User: One glutamate stands out on this target, an acid on a strand rich in valine, with oily and charged neighbors around it. The target is [Ribosomal protein bS18]-alanine N-acetyltransferase from Burkholderiaceae, and the binder is a 63-residue, three-helix minibinder. What does the starting design do there?
Target sequence: MSLIFRSLSDADLPDVADIEAAVHIEPWSRSQMLGVADLLTGHYAGWVAVQDGRIVAYLITQVVVGEMEVLTVGVAHGFQGRGIACGLLNHAFEQAKIKCIGLSFCFLEVRVSNLSARALYRKLGFVEVGRRIKYYQNSLTGGREDALILRLDF
Starting binder sequence: RPPFLSSPSELKAAYILYRKLKGEEVDEEYVKIAEDVLRNAGFPEVSEEELRRGAEEYKRLVQ

Folding the sequences together gives this model.
Amino acid sequence: MSLIFRSLSDADLPDVADIEAAVHIEPWSRSQMLGVADLLTGHYAGWVAVQDGRIVAYLITQVVVGEMEVLTVGVAHGFQGRGIACGLLNHAFEQAKIKCIGLSFCFLEVRVSNLSARALYRKLGFVEVGRRIKYYQNSLTGGREDALILRLDF
Amino acid sequence: RPPFLSSPSELKAAYILYRKLKGEEVDEEYVKIAEDVLRNAGFPEVSEEELRRGAEEYKRLVQ
């Protein structure tokens, strides 16, 4: 059945919070995710992928003076590996370019160990422009992990 | 939660505010956006030195 991409609404946030908690090593708290409702009227935007009436992926971004940043992205277990994140990111880029004439870059940060996400971002055209030493906490080991800062030019 | 003034959007916000502080002509709407970005990130007050560091880091990201 069809997969659709659409704008994230306040009503989606409980389902989005559940996906975030399930798929990230250090997820946003439920209250942080639900608090996005207050930020969608500002510089935040969000999108969801819906398959058969079920939210299966989400993306939260902000745009600051012509520059976009991906703040968090996730695909529900059981739906990964199907190109859903790629489709959702491309949808968001197209919508952001319509809303913001002259949109210049999209930035994101990714754990150096997240090889699948890094491969996805490379295919989308992101290039490494920075590195944050010991940026992410690793709750499994108690240590910290570097982040790559990636940039996509529009 | 990332470290203080670490994300690209926070660094851009620091860059905008630092330019304003140093007397450059900056669109007031951009200043308001930068202030909102930092407030939303949990940094409602940022020192001049922190803004300067953030501005320098932002410039490296956009080279």
């Amino acid at each position: 059945m069809s997969l659709i991409f659409r704008s994230l609404s306040d009503a989606d946030l409980p389902d989005v919070a559940d996906i975030e908690a399930a798929v990230h090593i250090e997820p946003w708290s439920r209250s942080q995710m639900l608090g996005v409702a207050d930020l969608l009227t500002g510089h935040y935007a969000g999108w969801v992928a819906v398959q058969d009436g079920r939210i299966v992926a989400y993306l939260i971004t902000q745009v600051v003076v012509g520059e976009m940043e991906v703040l968090t992205v996730g695909v529900a277990h059981g739906f990964q590996g199907r190109g859903i994140a790629c489709g959702l990111l491309n949808h968001a880029f197209e919508q952001a370019k319509i809303k913001c004439i002259g949109l210049s870059f999209c930035f994101l940060e990714v754990r150096v160990s997240n090889l699948s996400a890094r491969a996805l971002y490379r295919k989308l055209g992101f290039v490494e422009v920075g590195r944050r030493i010991k940026y992410y906490q690793n709750s499994l080991t108690g240590g910290r992990e570097d982040a790559l800062i990636l940039r996509l030019d529009f | 939660r990332p470290p203080f003034l670490s994300s690209p959007s926070e660094l851009k916000a620091a860059y905008i505010l630092y330019r304003k502080l140093k007397g450059e002509e900056v669109d007031e709407e951009y200043v308001k956006i930068a202030e909102d970005v930092l407030r939303n990130a949990g940094f409602p007050e940022v020192s001049e030195e922190e803004l300067r560091r953030g501005a320098e880091e932002y410039k490296r990201l956009v080279q």

Model: That glutamate is the target's Glu67. The binder's Lys12, on helix 1, forms a salt bridge with it, and Tyr58, on helix 3, hydrogen-bonds to it. Around this pair, binder Ile16, Tyr30 and Ile33 rest on target Val65, while binder Leu61 sits against Phe107, Val129 and Ile149. At the edge, binder Glu57 pairs with target Arg132. Nothing here comes from the bench: the structures and the effects on binding are all a model's predictions.

User: In trial 1, isoleucine 33 to aspartate and asparagine 40 to phenylalanine fall on helix 2, and leucine 61 to glutamine on helix 3. How does the trio fare?

Model: It scores far below the parent sequence, which stays unchanged. Ile33 had covered target His43 and Val65, Asn40 had touched Leu39, and Leu61 had filled the patch formed by Phe107, Val129 and Ile149. With all three changes the model no longer settles on a binding arrangement, so there are no new contacts to read. A likely reason is that aspartate and glutamine put polar groups where oily ones had been, though the trial can't divide the blame.

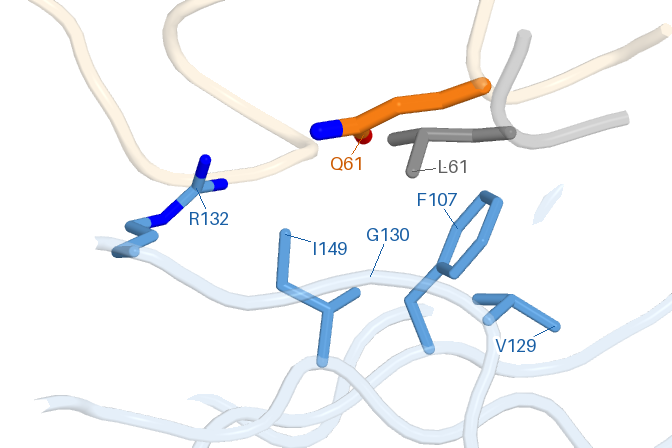
Leucine 61 to glutamine, with the old side chain in gray, the new one in orange and target residues including Phe107, Val129 and Ile149 in blue. Dashes in these pictures mark polar contacts in a single prediction; the text goes by what most predictions agree on, which may be fewer bonds.

User: Trial 2 takes serine 6 to histidine in the first loop, serine 9 to alanine at the start of helix 1, and valine 37 to leucine on helix 2. Better or worse?

Model: Worse: the triple change is computed to be unfavorable, and the parent sequence stands. Histidine 6 keeps the backbone hydrogen bond to target Arg132 and adds contact with Tyr135, although binder Pro3 loses its own hold on that tyrosine. Leucine 37 still rests on Val64. The clearest loss is at position 9, where serine had hydrogen-bonded to target Glu69 through both backbone and side chain, and alanine only grazes it. Alanine has no polar group to offer the acid, which may account for the result.

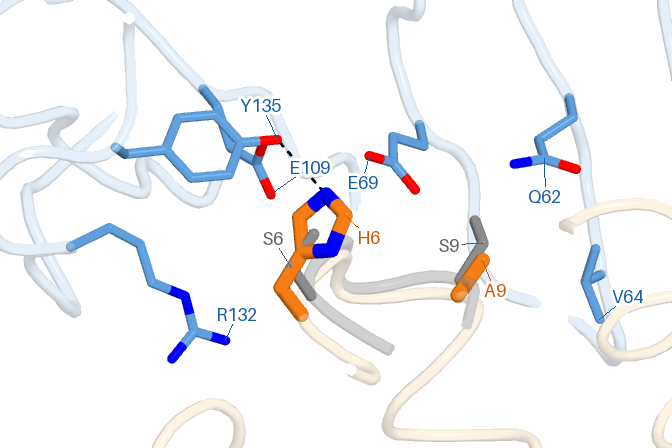
Serine 6 to histidine and serine 9 to alanine, near target Glu69, Arg132 and Tyr135.

User: Trial 3 pairs serine 7 to valine, in the loop, with leucine 61 to aspartate. What does the prediction say?

Model: The pair comes out far behind the parent sequence, so neither change is kept. Ser7 had made only light contact with target Glu69 and Glu109, whereas Leu61 was buried against Phe107, Val129 and Ile149. No dependable pose emerges for the variant. Aspartate would place a charge against that oily patch, a plausible cause, but valine 7 changes at the same time.

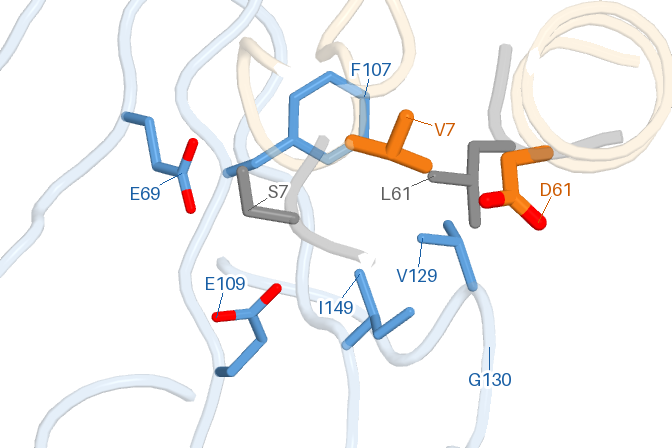
Serine 7 to valine and leucine 61 to aspartate, laid onto the earlier design's pose, with target Glu69, Phe107 and Ile149 among the residues drawn.

User: Trial 4 has proline 8 to phenylalanine at the start of helix 1, plus isoleucine 33 to glutamine and valine 37 to threonine on helix 2. Do they suit the site?

Model: Not by this prediction: the trio is inferior by a wide margin, and the parent sequence carries on. Pro8 had sat against target Glu69 and Phe107, Ile33 against His43 and Val65, and Val37 against Val64. The model finds no trustworthy placement once they change. Glutamine and threonine both bring polarity to a surface lined with valine, which may weaken the fit. Whether phenylalanine 8 adds to the harm can't be told from this combination.

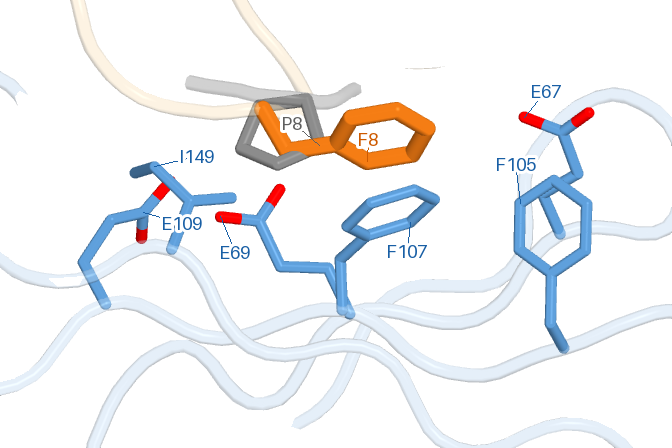
Proline 8 to phenylalanine, near target Glu69, Phe107 and Glu109.

User: In trial 5, serine 7 becomes phenylalanine and tyrosine 58, on helix 3, becomes arginine. An arginine facing Glu67 sounds attractive on charge. Does it hold up?

Model: No, the double change is predicted to bind much more weakly than the parent sequence, which is retained. Tyr58 had both hydrogen-bonded to target Glu67 and lain against it; Ser7 had only brushed Glu69 and Glu109. The variant's pose is too uncertain to show whether arginine ever reaches the acid. Phenylalanine is far larger than serine and may not fit at position 7, but the two effects are not separated.

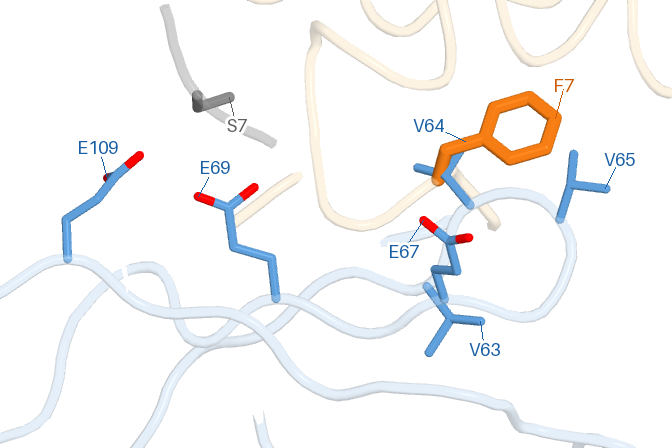
Serine 7 to phenylalanine, laid onto the earlier design's pose, with target Glu67, Glu69 and Glu109 among the residues drawn.

User: Trial 6 stays on helix 1: leucine 11 to glutamate, lysine 12 to asparagine, isoleucine 16 to valine. What happens?

Model: The set scores below the parent sequence and is dropped. Glutamate 11 does gain a salt bridge with target Arg132, which Leu11 had only skimmed. Asparagine 12, however, moves to Val64, giving up lysine's salt bridge with Glu67 and its hydrogen bond to the backbone of Val65. Valine 16 has a lighter touch on Val65 than isoleucine did. Losing the positive charge opposite Glu67 is a reasonable explanation, though the three changes come as a package.

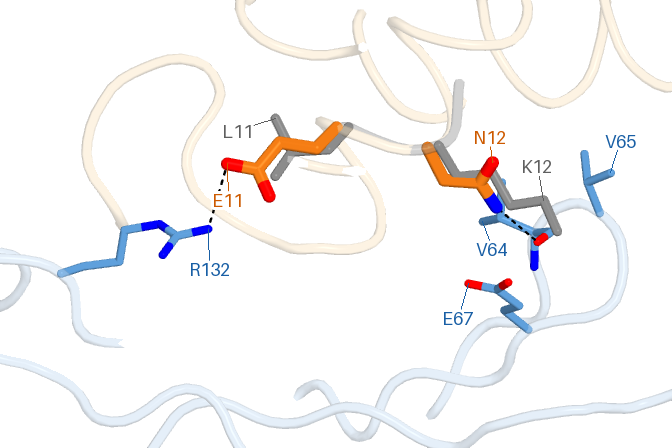
Leucine 11 to glutamate and lysine 12 to asparagine, near target Val64, Val65, Glu67 and Arg132.

User: Trial 7 swaps serine 9 to leucine and valine 62, near the end of helix 3, to glutamine. Does the larger, oilier residue at position 9 pay off?

Model: The pair comes out behind in the prediction, and the parent sequence remains. Leucine 9 gathers more contact, reaching target Gln62, Val64, Glu67, Met68 and Glu69, and its backbone still bonds to Glu69. What disappears is the side-chain hydrogen bond that serine made to that acid, which leucine cannot replace. That may matter more than the added contact. Glutamine 62 also loosens valine's hold on Phe105, so it may share the blame.

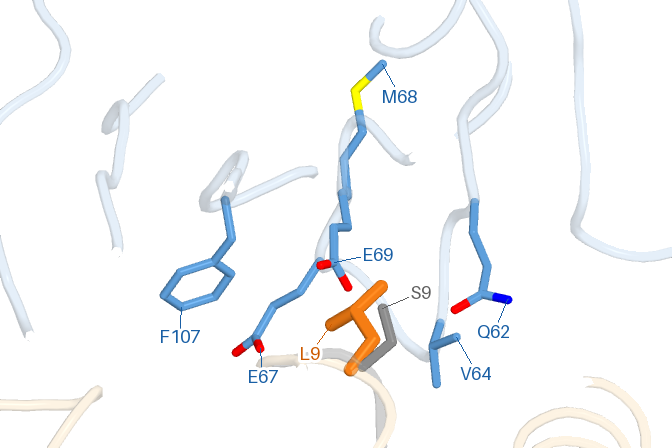
Serine 9 to leucine, near target Gln62, Val64, Met68 and Glu69.

User: Trial 8 brings serine 6 to asparagine, leucine 11 to isoleucine and tyrosine 58 to phenylalanine. Two of these look mild. What is the verdict?

Model: Strongly unfavorable, as computed, so the parent sequence is unchanged. Ser6 had offered a backbone hydrogen bond to target Arg132, Leu11 had lightly met the same arginine, and Tyr58 had bonded to Glu67. The variant has no reliable pose to compare. Phenylalanine lacks tyrosine's hydroxyl and so can't make a side-chain hydrogen bond to Glu67, a likely contributor but not an isolated one.

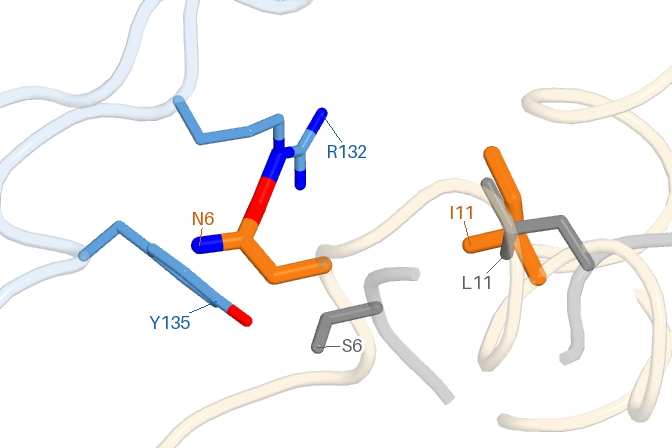
Serine 6 to asparagine and leucine 11 to isoleucine, near target Arg132 and Tyr135.

User: Trial 9 puts proline 2 to asparagine in the first loop alongside tyrosine 58 to histidine. Where does that land?

Model: Ahead: the pair is predicted to bind more tightly than the parent sequence, and both changes are carried forward. Histidine 58 keeps the hydrogen bond to target Glu67 and stays against it, as tyrosine did. Asparagine 2 touches Tyr135 as lightly as proline had. Elsewhere Pro8 gains Glu109, while Pro3 loses Tyr135, Lys12 loses its bond to the backbone of Val65, and Ile33 loses its packing on Val65. Histidine is both aromatic and polar, which would explain why it can stand in for tyrosine; the contacts don't show why the pair does better.

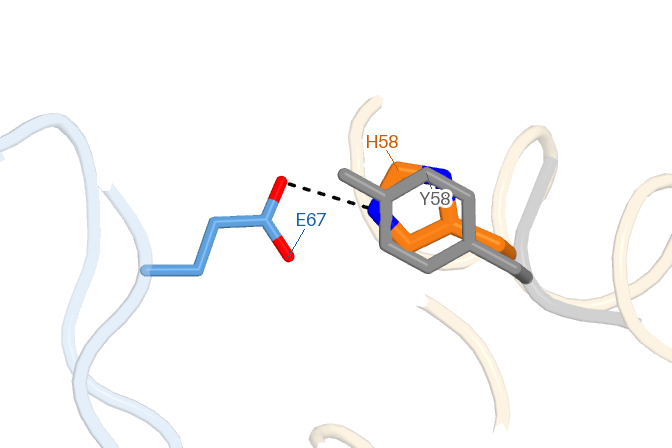
Tyrosine 58 to histidine, beside target Glu67.

User: With asparagine 2 and histidine 58 now in the parent sequence, trial 10 changes glutamate 57 to arginine and valine 62 to leucine, both on helix 3. Is that an advance?

Model: It is not; the double change is inferior by the score and is set aside. Glu57 had formed a salt bridge with target Arg132, and arginine 57 finds no lasting partner. Ser6 loses its backbone hydrogen bond to Arg132 as well. Leucine 62, by contrast, holds on to Phe105 and gains a backbone hydrogen bond to Arg151. Two positive charges repel, so arginine 57 is the likelier culprit, without being proven so.

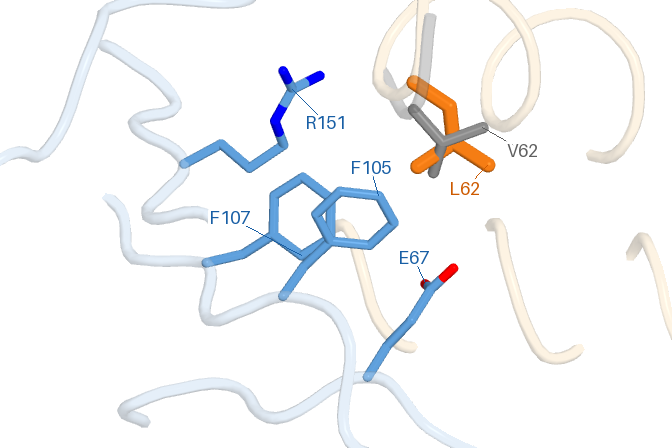
Valine 62 to leucine, near target Phe105, Phe107 and Arg151.

User: Trial 11 returns to serine 9 to leucine, this time with asparagine 40 to leucine at the far end of helix 2. Does the new company alter the result?

Model: The pair falls far below the parent sequence and is not kept. Leucine 9 rests on target Gln62 and Glu69 and keeps its backbone bond to Glu69, but again the serine side chain's bond is gone. Position 40 only grazes Leu39 and Tyr44 before and after. Ser6 even gains a side-chain hydrogen bond to Arg132, and Lys12 one to the backbone of Val65. Trading a polar side chain for an oily one beside Glu69 probably hurts, yet the contacts don't account for so large a drop.

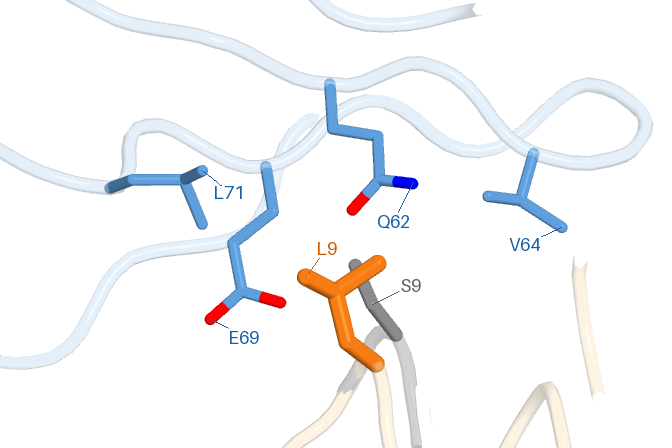
Serine 9 to leucine, near target Gln62, Val64, Glu69 and Leu71.

User: Trial 12 takes lysine 12 to arginine, which keeps the charge, and isoleucine 33 to phenylalanine, which keeps the oiliness. Do they hold their ground?

Model: They do not: the combination is computed to be highly unfavorable, and the parent sequence stays. On paper the new side chains look busy. Arginine 12 forms salt bridges with target Glu67 and Glu69 and bonds to Gln62, while phenylalanine 33 covers His43, Tyr44, Gln62 and Val64. Meanwhile, Ile16 loses Val65, Val37 loses Val64, and Ser6 swaps its backbone bond to Arg132 for a side-chain one. Both newcomers are larger, so they may be disturbing their neighbors; the contact list alone would not forecast this result.

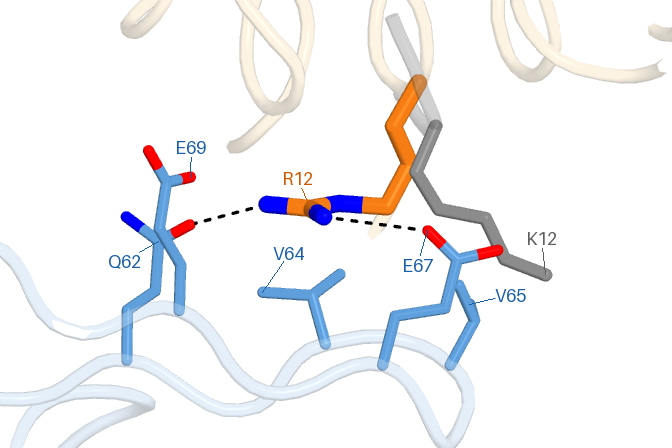
Lysine 12 to arginine, near target Gln62, Val65, Glu67 and Glu69.

User: Trial 13 sets serine 6 to proline and valine 62 to leucine. How is it ranked?

Model: Below the parent sequence, which is kept. Proline 6 preserves the backbone hydrogen bond to target Arg132, and leucine 62 stays on Phe105. Ser7 gains a hydrogen bond to Glu69, but Gln63 at the chain's end loses its backbone bond to Arg151. These shifts don't clearly explain the deficit. Proline's stiffness might strain the loop, though that is only a guess.

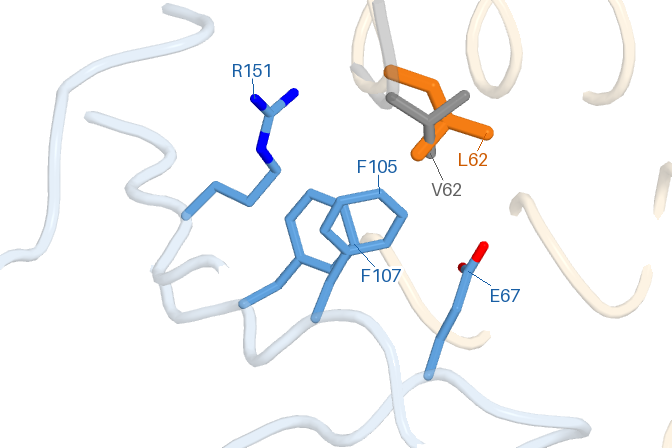
Valine 62 to leucine, near target Glu67, Phe105 and Arg151.

User: Trial 14 alters phenylalanine 4 to tyrosine and leucine 5 to isoleucine in the first loop, and tyrosine 30 to aspartate on helix 2. An acid at position 30 would face a valine. What is predicted?

Model: The trio is superior by the score, so all three changes enter the parent sequence. Aspartate 30 still rests on target Val65, as tyrosine did. Positions 4 and 5 have no steady partner on the target before or after. The listed contacts are therefore the same, and nothing in them explains the gain or says which change brings it.

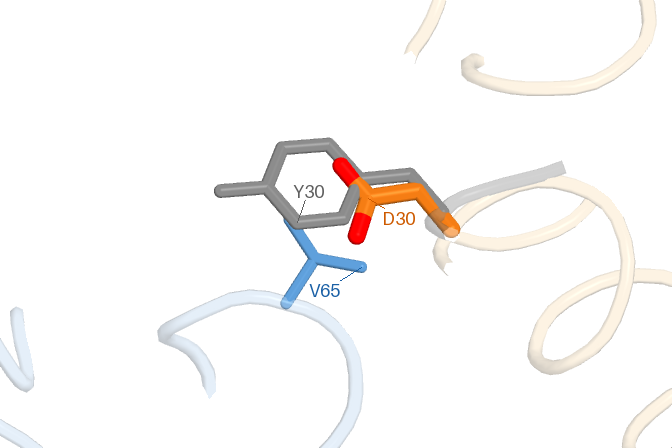
Tyrosine 30 to aspartate, beside target Val65.

User: Building on tyrosine 4, isoleucine 5 and aspartate 30, trial 15 makes serine 6 tryptophan, aspartate 30 valine and valine 62 lysine. What follows?

Model: A large drop: the trio is predicted to bind far more weakly, and the parent sequence holds. Lysine 62 forms a salt bridge with target Glu67 and stays on Phe105, and valine 30 still meets Val65. Tryptophan 6, though, gives up serine's backbone bond to Arg132 and only skims it and Glu109. Nearby, Tyr4 picks up a backbone bond to Arg132 and Ile5 reaches Tyr135, while Val37 loses Val64 and His58 loses its packing on Glu67. Tryptophan's bulk may be pushing the loop into a new position, but no single change can be charged with the loss.

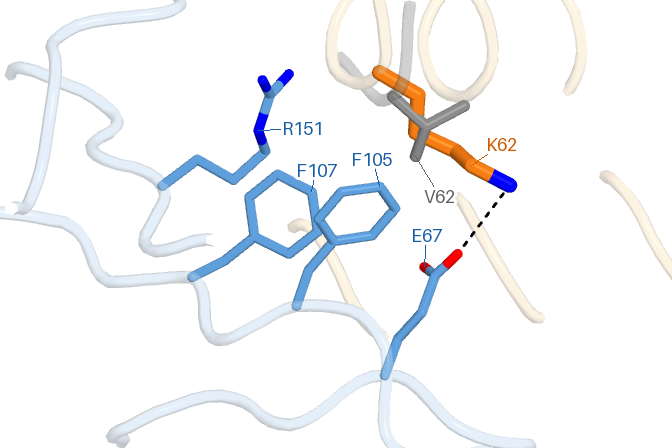
Valine 62 to lysine, near target Glu67, Phe105 and Arg151.

User: Trial 16 moves away from the contacts: alanine 34 to glycine on helix 2 and lysine 59 to glutamate on helix 3. Does it matter?

Model: Hardly: the double change scores level with the parent sequence, which is left as it is. Neither position has a steady partner on the target, before or after. Ile33 regains its packing on target Val65, without a visible benefit. Side chains that don't meet the target would be expected to have little direct effect, even when the charge flips.

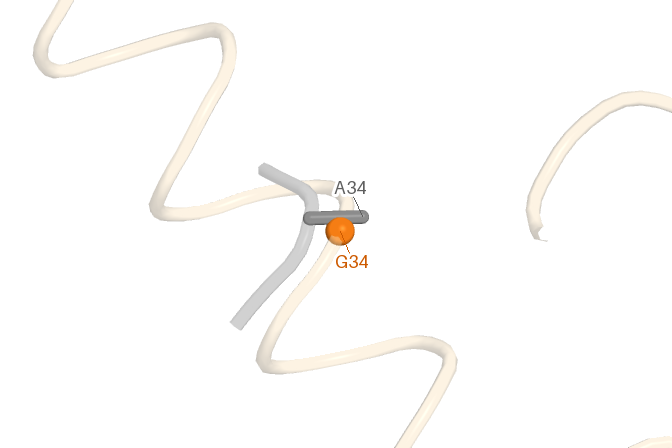
Alanine 34 to glycine, with no target residue close enough to be drawn.

User: Trial 17 combines asparagine 2 to serine, glutamate 35 to tyrosine and valine 62 to leucine. Which way does it go?

Model: Neither way; it is computed to be about equal to the parent sequence, which is again retained. Serine 2 meets target Tyr135 more lightly than asparagine did, and position 35 has no steady contact in either form. Leucine 62 keeps Phe105 and gains a backbone bond to Arg151, while Gln63 loses its own. Valine and leucine are both oily, which fits their similar behavior against Phe105.

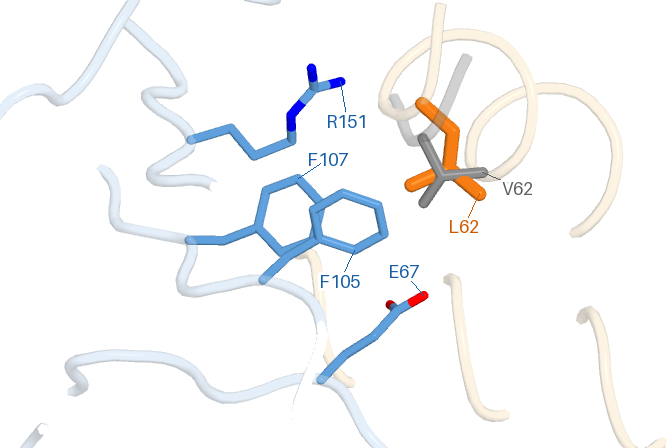
Valine 62 to leucine, near target Phe105, Phe107 and Arg151.

User: Which design leads overall, then?

Model: The one from trial 14, which is predicted to bind more tightly than the start. It differs by asparagine 2, tyrosine 4, isoleucine 5, aspartate 30 and histidine 58.
Final binder sequence: RNPYISSPSELKAAYILYRKLKGEEVDEEDVKIAEDVLRNAGFPEVSEEELRRGAEEHKRLVQ

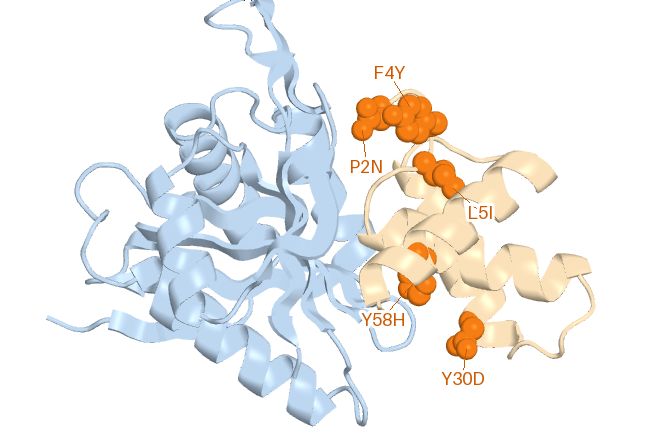
The whole final complex, with the target in pale blue, the binder in pale orange and the side chains that differ from the start as orange spheres.

User: What does this target want from a binder?

Model: The predictions favor an oily core ringed by matched polar contacts. At the core, binder Leu61 fills the patch of Phe107, Val129 and Ile149; both trials that make it polar or charged fall far behind, though always with other changes. Position 62 wants an oily side chain against Phe105, and leucine seems as acceptable as valine. Position 33 appears to favor isoleucine: aspartate, glutamine and phenylalanine all appear in trials that do badly.

Around the core, charge and hydrogen bonding guide the choice. Lys12 suits Glu67, and not even arginine, in its one combined trial, matches it. Position 58 favors an aromatic side chain that can also hydrogen-bond to Glu67, with histidine in the leading design. Ser9 is best left small and polar beside Glu69, since alanine and leucine both lose its side-chain bond. Glu57 belongs opposite Arg132, where a positive charge is best avoided. In the loop, serine at 6 and 7 remains the safer choice, as every replacement sits in a losing combination.

Two cautions remain. More contact does not guarantee a better prediction, as leucine 9 and arginine 12 show. And the gain that arrives with aspartate 30 is unexplained and shared with two other changes, so it is a lead to test, not a rule.